# Mutating a nanobody against a Paraburkholderia RNase A-like protein

The target was an RNase A-like domain-containing protein from Paraburkholderia.

Target sequence, possibly a single domain: MEHEARTLNGTGGHTLLKHVGKDEAWLRQRLKDEPWIPAATSFKDQRTAERAISEVMMADADRIRLWARSTGMRAPLRITKHVSEDIGYGIVRKTGGLVMGNKVLVVLKGETYNGMPYYVLTAFVDL

Starting nanobody, numbered sequentially along the chain: DVQLQASGGGSVQAGGSLRLSCVASQNTDEFESMGWYRQVPGSQRERVALIYLGEIYYAGSVEGRFTISRDNAKNSIYLQMNNLKPEDSAVYYCRAYYDKVYWGQGTQVTVSS

Co-folded model of the target and the binder:
């Protein structure tokens, strides 16, 4: 939690800070700027994003621990989980509509930070 | 403001190799995406390779021949280009997305038959 929170506000968390509270115009522009992504999304707010990330991390704590000790740690760990409430929204490229979402993708980077062997690189609402 | 500097272009014979470098003004893990585009005169820039949140994507025309990689200690990404073909000749641009799109200067790659 503390490590993830610092990462979100430090070198590894800039993406999460940029994907909070975004409006529809920003989401549509992002789809134009990043032609390879299937959706542009945003968390509702910072507190909601932090709770969602914490829920995902706690649910997969054992998997994260095993990954952090493995030779595969050089590849980022991607964890997708549904959480109990809608925590964000976005626009899916194929359908074009704005929809709510409760699925969260957390990406961990296997690089030592603040005494931990990994940090939260970013997270976003997965649609 | 993000600054990107690309280098490593040059002339090679078909079948040869080149390695492009792009140095960023900040840690490359801070970018949502970072990669390479290329442009031939009279055409729009086309996507070559991308690192997006740790996932790697290639244009079909270069898959299996080009490899994108990252060195965070040097704030850099690389494009290893093997088995080069004349159609790979272009100006290659480094591109990153941080809060918006940023472009580096181009570096010329010329592949002769």
């Amino acid at each position: 939690m503390e490590h993830e929170a610092r990462t979100l506000n430090g070198t590894g968390g800039h993406t999460l800070l940029k994907h909070v509270g975004k409006d529809e115009a920003w989401l549509r522009q992002r789809l134009k700027d990043e032609p390879w992504i299937p959706a542009a999304t945003s968390f509702k707010d910072q507190r909601t994003a932090e709770r969602a990330i914490s829920e995902v991390m706690m649910a997969d704590a054992d998997r994260i621990r095993l990954w952090a000790r493995s030779t595969g740690m050089r590849a980022p760990l991607r964890i997708t989980k549904h959480v109990s409430e809608d925590i964000g929204y976005g626009i899916v490229r194929k359908t074009g509509g704005l929809v709510m979402g409760n699925k969260v993708l957390v990406v961990l980077k296997g690089e030592t930070y603040n005494g931990m062997p990994y940090y939260v690189l970013t997270a976003f609402v997965d649609l | 403001d993000v600054q990107l500097q690309a280098s490593g272009g040059g002339s090679v014979q078909a079948g040869g190799s080149l390695r492009l470098s792009c140095v960023a003004s900040q840690n490359t893990d801070e970018f949502e995406s970072m990669g390479w585009y290329r442009q031939v005169p009279g055409s729009q820039r086309e996507r070559v390779a991308l690192i997006y949140l740790g996932e790697i994507y290639y244009a079909g025309s270069v898959e299996g021949r080009f490899t994108i990689s990252r060195d965070n200690a040097k704030n850099s990404i690389y494009l290893q280009m093997n088995n080069l073909k004349p159609e790979d000749s272009a100006v290659y641009y480094c591109r990153a997305y941080y809060d918006k799109v940023y472009w580096g200067q181009g570096t010329q790659v010329t592949v002769s038959s």

Every structure, gain, loss and neutral effect below was computed rather than measured.

## Round 1: D29H

When the binder took on D29H, its predicted engagement with the target was enhanced. In CDR1, D29 had rested against target K109 and L121, forming a salt bridge with the lysine. With histidine the pose shifted: the ring lay against target Y113 and Y119 and hydrogen-bonded to Y119, while binder framework residue R70 gained a salt bridge to target E111. These contacts apparently outweighed the lost charge pair, and H29 was carried forward.

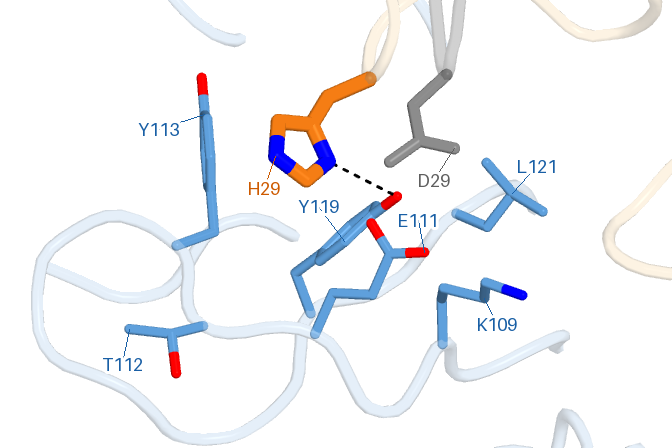
D29H near target K109, Y113, Y119 and L121, with the old side chain gray, the new one orange and target residues blue. Only one of the repeated predictions is pictured each time, with dashes for its possible hydrogen bonds; a bond that most other predictions lack is treated as absent in the text.

## Round 2: L53K

With L53K, predicted binding suffered badly. This CDR2 leucine had touched target T122 and F124, with a backbone hydrogen bond to R78. The variant could not be placed reliably, perhaps because lysine replaced the greasy contact poorly and found no partner for its charge. Leucine stayed.

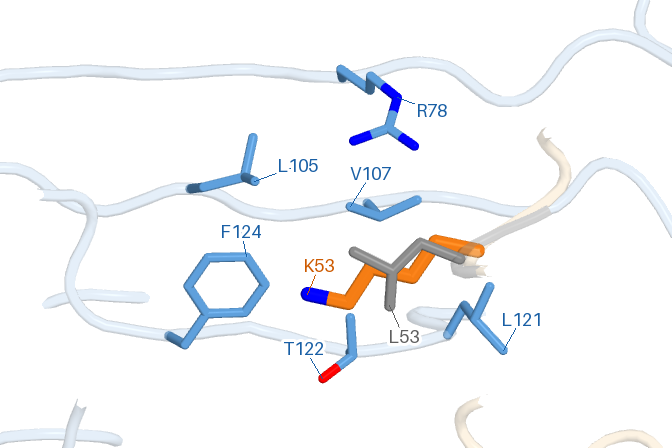
L53K, laid onto the earlier pose, near target R78, T122 and F124.

## Round 3: E32T and Y52L

The thing to know about E32T with Y52L was that it greatly weakened the modelled interaction. In CDR1, E32 had formed salt bridges with target K18 and R30 and a hydrogen bond with H19. In CDR2, Y52 had leaned on target W36 and I37. No dependable pose emerged, and the loss of either the charge or the aromatic ring could have been responsible. Both mutations were dropped.

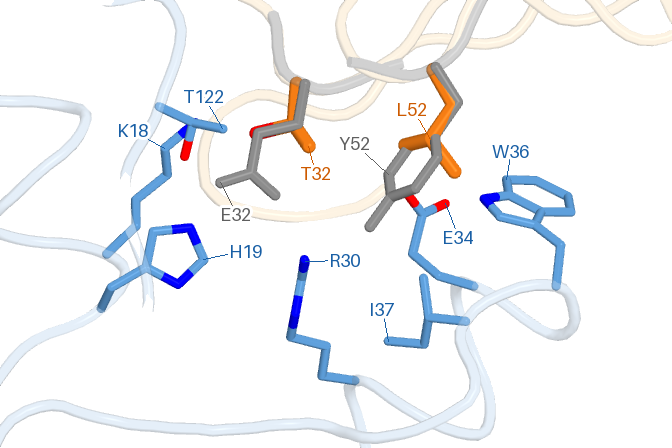
E32T and Y52L on the earlier pose, with target K18, H19, R30, W36 and I37.

## Round 4: F31Q and E55R

For the F31Q and E55R variant, the computed verdict was strongly detrimental. F31 in CDR1 had only grazed target L121, and E55 in CDR2 had only brushed target P76 and R78. Such faint contacts did not explain why the variant lacked a credible pose. Phenylalanine may have supported its own loop, or the new arginine may have repelled target R78. Neither mutation was kept.

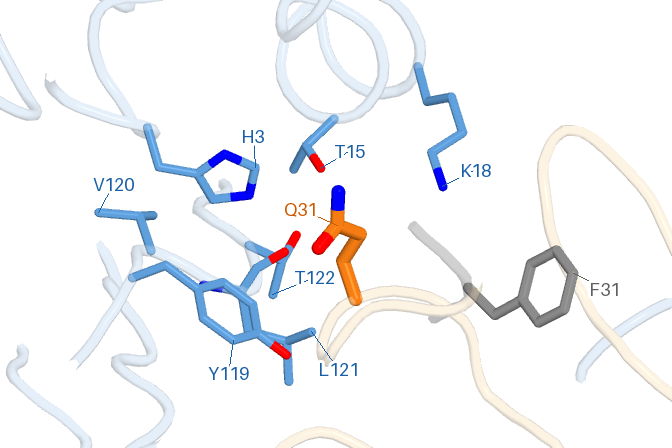
F31Q on the earlier pose, near target K18, Y119 and L121.

## Round 5: E32D and Y97F

Next came E32D with Y97F; relative to the best design so far, predicted binding improved. The shorter D32 preserved the salt bridges to target K18 and R30 and the hydrogen bond to H19, although it sat near the likewise negative target E34. In CDR3, F97 retained the tyrosine's contacts with target R30, D33 and E34 and added W26.

Elsewhere, binder D99 gained a backbone hydrogen bond to target W26, binder R70 no longer faced the like charge of target K109, and binder R95 lost contact with target W36. The loops may have settled more snugly, but neither mutation could be credited alone. Both were carried forward.

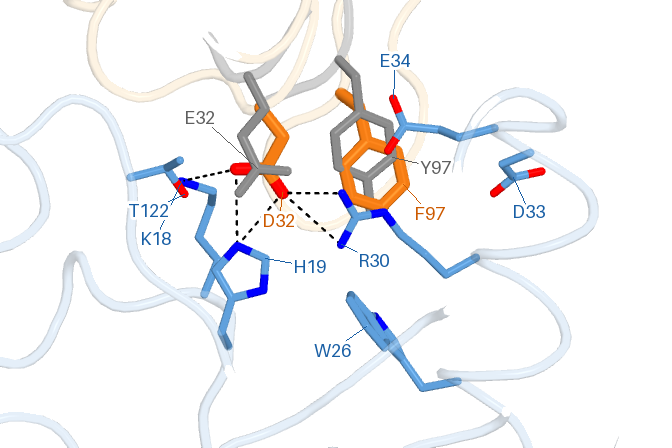
E32D and Y97F among target K18, H19, W26, R30, D33 and E34.

## Round 6: N27S and D32N

Once the binder took on N27S and D32N, the result was a large predicted loss of binding. N27 in CDR1 had scarcely reached target Y113, whereas D32 had engaged target K18, H19 and R30. Asparagine resembles aspartate in shape but cannot form salt bridges, making the lost charge the likelier cause, though there was no trustworthy pose to inspect. The pair was discarded.

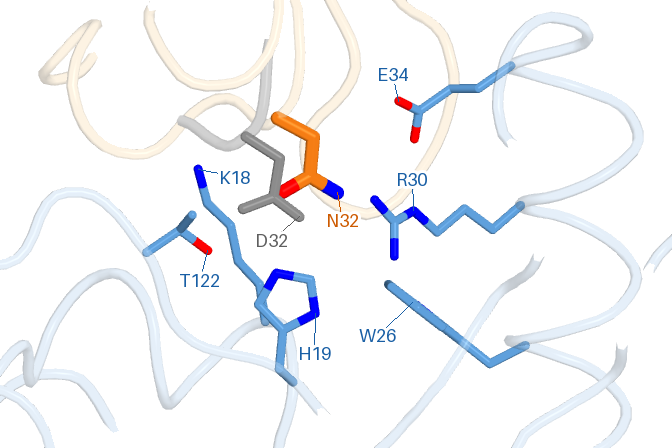
D32N beside target K18, H19, R30 and E34.

## Round 7: F97P and Y98W

When CDR3 took on F97P and Y98W, modelled engagement was severely impaired. F97 had covered target W26, R30, D33 and E34, and Y98 had lain against target K18. Proline removed an aromatic ring and restricted the backbone, while tryptophan added bulk next door. Either might explain why no convincing complex formed, and neither was retained.

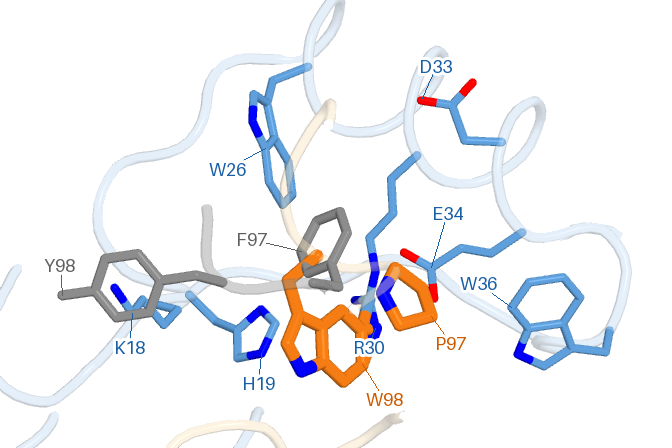
F97P and Y98W with target K18, W26, R30, D33 and E34.

## Round 8: N27Y and D32L

In the case of N27Y with D32L, predicted binding suffered heavily, and the pose became uncertain. Binder N27 had been marginal to target Y113. Leucine at binder position 32, however, offered only hydrocarbon where target K18, H19 and R30 had met an acid. This again suggested a need for negative charge, although the accompanying tyrosine could have contributed. N27 and D32 remained.

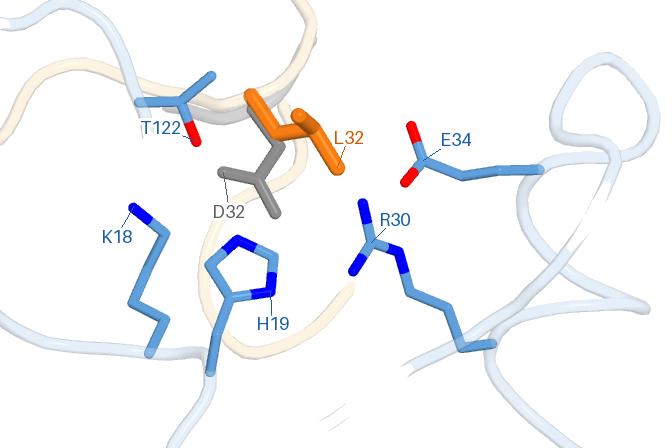
D32L on the earlier pose, near target K18, H19 and R30.

## Round 9: L53K and D99G

The point about L53K with D99G was that it sharply weakened the computed interaction, leaving no reliable pose. Binder L53 had contacted target T122 and F124, and D99 in CDR3 had made a backbone hydrogen bond to target W26. Since L53K had already fared badly alone, it probably sufficed here, and the effect of the flexible glycine remained unknown. Both were set aside.

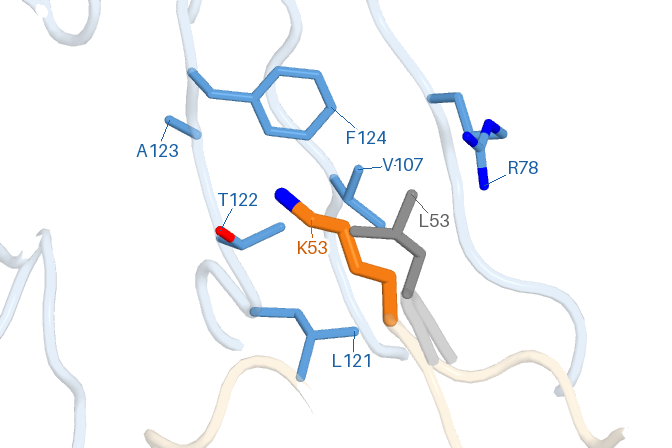
L53K overlaid on the earlier pose, beside target V107, T122 and F124.

## Round 10: E30K and L53V

The predicted verdict on E30K with L53V was detrimental. Despite the charge reversal in CDR1, K30 kept the backbone hydrogen bond to target K18. V53 made a backbone hydrogen bond to target R78 but lost leucine's packing against T122 and F124, while binder D32 gained packing against target K18. Valine may have been too short, or K30 poorly suited to a neighbouring lysine. The best design so far stood.

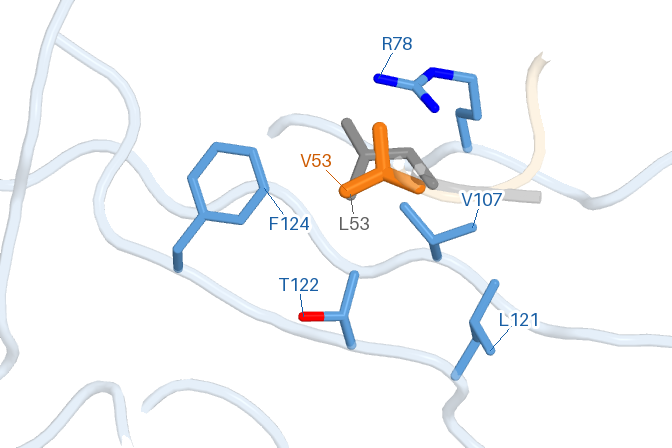
L53V with target R78, T122 and F124.

## Round 11: F97A

F97A followed; relative to the best design so far, modelled binding deteriorated steeply. Alanine's methyl group could hardly span the surface that the ring had occupied across target W26, R30, D33 and E34, and the variant found no clear placement. Because it came alone, this mutation pointed directly to the value of a large side chain here. F97 stayed.

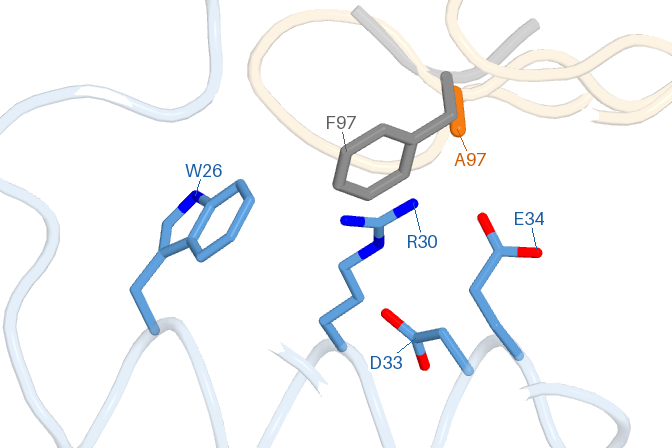
F97A facing target W26, R30, D33 and E34.

## Round 12: Y52I

Giving the binder Y52I resulted in a major loss of predicted binding. The tyrosine had nestled against target W36 and I37, and with isoleucine the complex could not be modelled with confidence. Hydrophobicity alone seemed insufficient: the flat ring, its hydroxyl or both probably mattered. Y52 was retained.

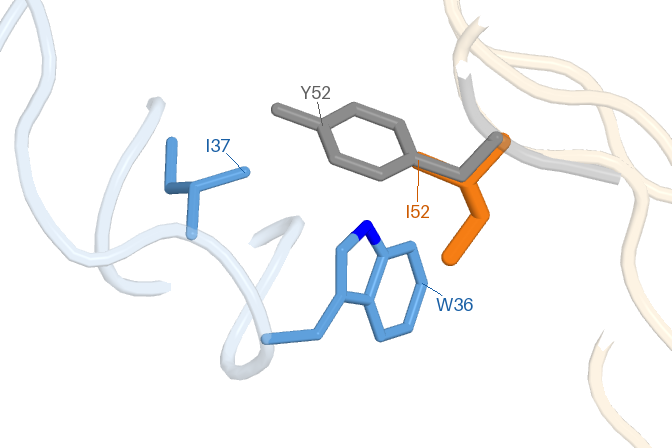
Y52I on the earlier pose, beside target W36 and I37.

## Round 13: V101L

When the binder took on V101L, its expected engagement was roughly preserved. Both side chains at this CDR3 position touched target D33. Binder R95 regained contact with target W36, while binder H29 lost its hydrogen bond to target Y119. The site seemed to tolerate a little extra bulk without rewarding it, and V101 stayed.

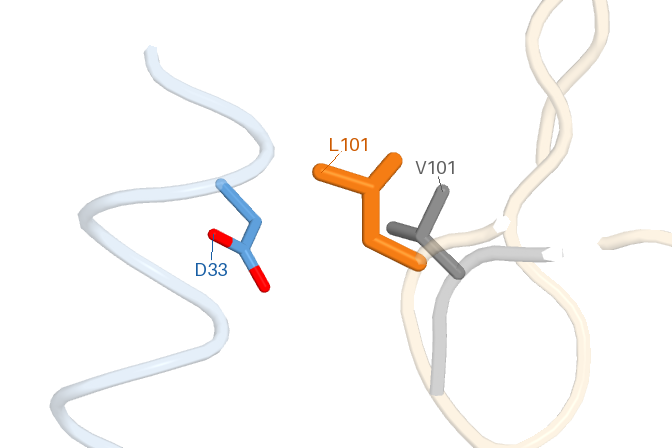
V101L next to target D33.

## Round 14: G54D and Y57M

With G54D and Y57M in CDR2, predicted binding improved. G54 had merely skimmed target P76, K109 and L121, but aspartate packed against P76 and K109 and formed a salt bridge with the lysine. Y57 had lacked any consistent contact, whereas the flexible methionine reached target W36.

Binder R70 again came near the like charge of target K109, but the new charge pair, the new hydrophobic contact or both apparently outweighed this. The mutations were carried forward together.

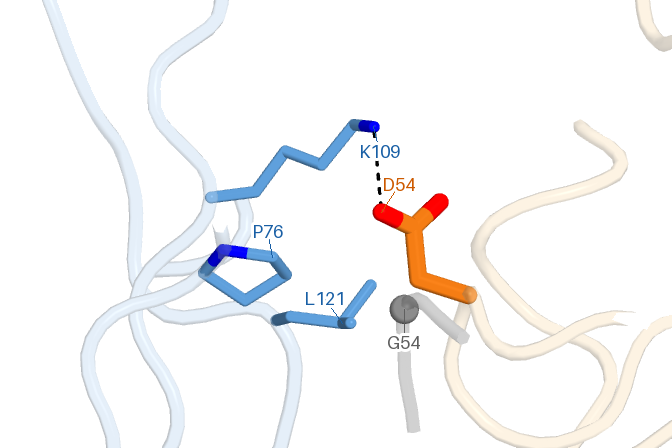
G54D near target P76, K109 and L121.

## Round 15: H29W and S33H

The thing to know about H29W with S33H was that it drastically weakened the predicted interaction. In CDR1, H29 had been hydrogen-bonding to target E111 and Y119, and S33 to target E34. Both replacements were larger and could have disrupted these bonds by crowding, though no firm pose was available to show it. Both were rejected.

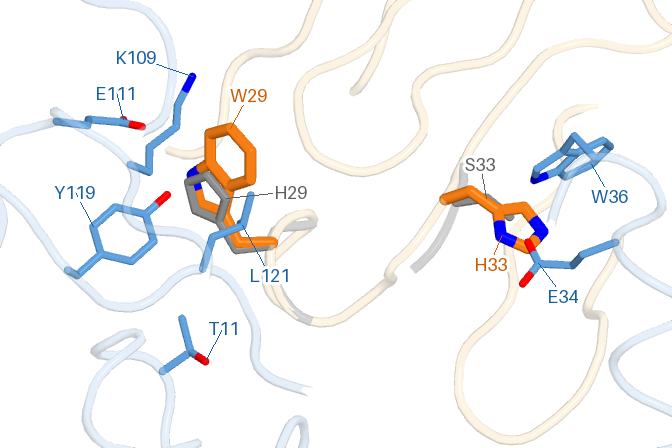
H29W and S33H on the earlier pose, with target E34, E111 and Y119.

## Round 16: L50V and F97Y

For L50V with F97Y, the computed verdict was essentially inconsequential. V50 in CDR2 still touched target W36. Y97 kept target R30, D33 and E34 but lost W26, and binder D32 no longer sat close to the negative target E34. Either aromatic ring seemed workable at position 97, although opposing effects might have cancelled. L50 and F97 remained.

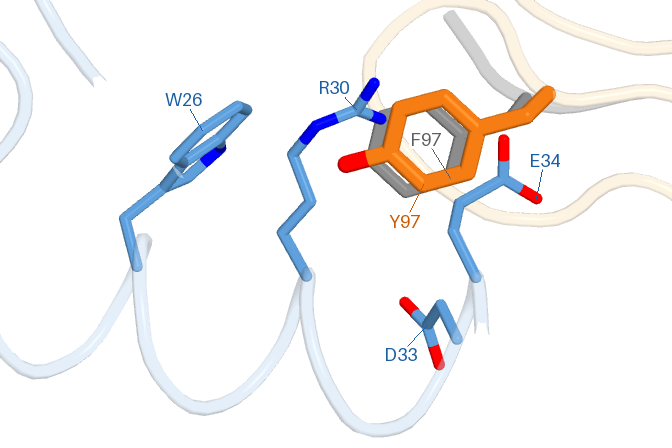
F97Y against target W26, R30, D33 and E34.

## Round 17: F31I and E55A

Then came F31I with E55A; compared with the best design so far, predicted binding deteriorated. Binder residue 31 only grazed target K18 before and after. E55, however, had by now formed a salt bridge with target R78, and alanine made no lasting contact. That loss was a plausible cause, though a change in CDR1 shape could not be excluded. New contacts from binder N27 and H29 to target Y113 did not compensate, and the pair was dropped.

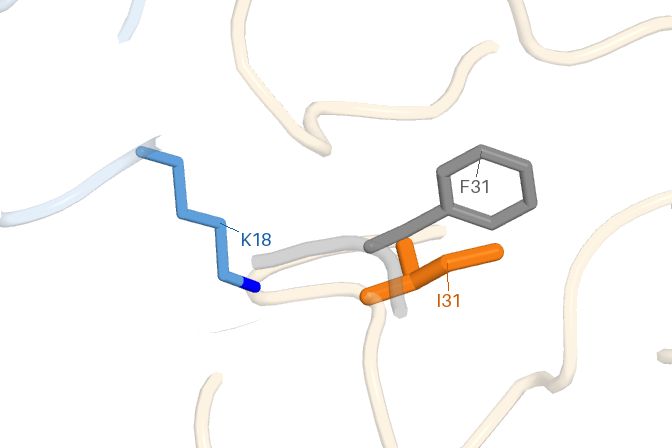
F31I beside target K18.

## Round 18: L53R

Once the binder took on L53R, the result was an improvement in predicted binding. Leucine had touched target T122 and F124. In a shifted pose, arginine packed against target L105 and F124, hydrogen-bonded to T41 and the backbone of V125, and formed a salt bridge with D126, despite lying near the positive R30.

Binder N27 now met target L121, and binder H29 met target P76 and hydrogen-bonded to R78. Binder E30 and D32 lost their bonds to target K18, while D32 moved clear of target E34. Arginine's broad guanidinium group probably supported a network that lysine could not, although lysine had been tried only in earlier designs. R53 was kept.

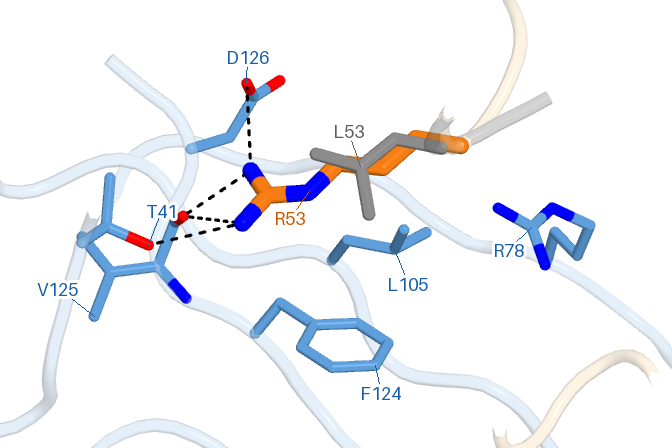
L53R, with the old binder laid onto the new pose, among target T41, L105, F124, V125 and D126.

## The resulting design

The best design overall carried D29H, E32D, L53R, G54D, Y57M and Y97F. It was predicted to bind far better than the starting nanobody, with a confidently modelled interface.

Final sequence: DVQLQASGGGSVQAGGSLRLSCVASQNTHEFDSMGWYRQVPGSQRERVALIYRDEIMYAGSVEGRFTISRDNAKNSIYLQMNNLKPEDSAVYYCRAFYDKVYWGQGTQVTVSS

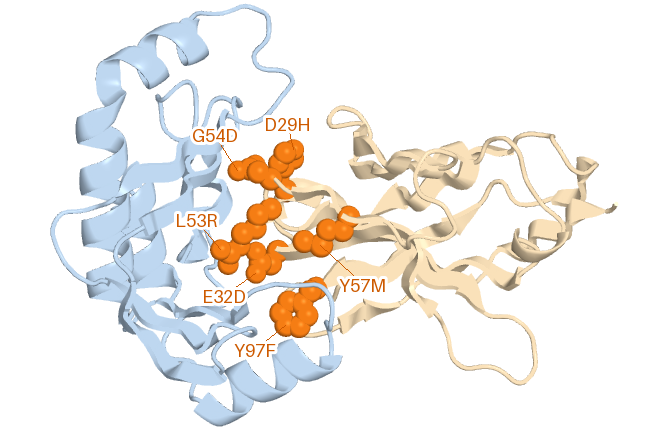
The whole final complex, with the target pale blue, the binder pale orange and side chains that differ from the start as orange spheres.

## What the predictions favored

In CDR1, the predictions favored an acid at position 32 facing target R30, a small hydrogen-bonding residue at 33 facing target E34, and histidine over aspartate at 29. In CDR3, they favored an aromatic ring at 97 against target R30 and E34, alongside binder R95, which bonded to target D33 and E34.

In CDR2, they favored tyrosine at 52 against target I37 and P38, and arginine at 53, which combined packing on target F124 with a salt bridge to D126. Aspartate at 54 and methionine at 57 helped as a pair, ending beside target R78 and W36 respectively. Modest aliphatic swaps at 50 and 101 appeared tolerable.

The clearest things to avoid were isoleucine at 52, lysine at 53 and alanine at 97, each tested alone. Paired mutations also argued, less directly, against removing the acid at 32 or 55, replacing F31, or enlarging H29 and S33.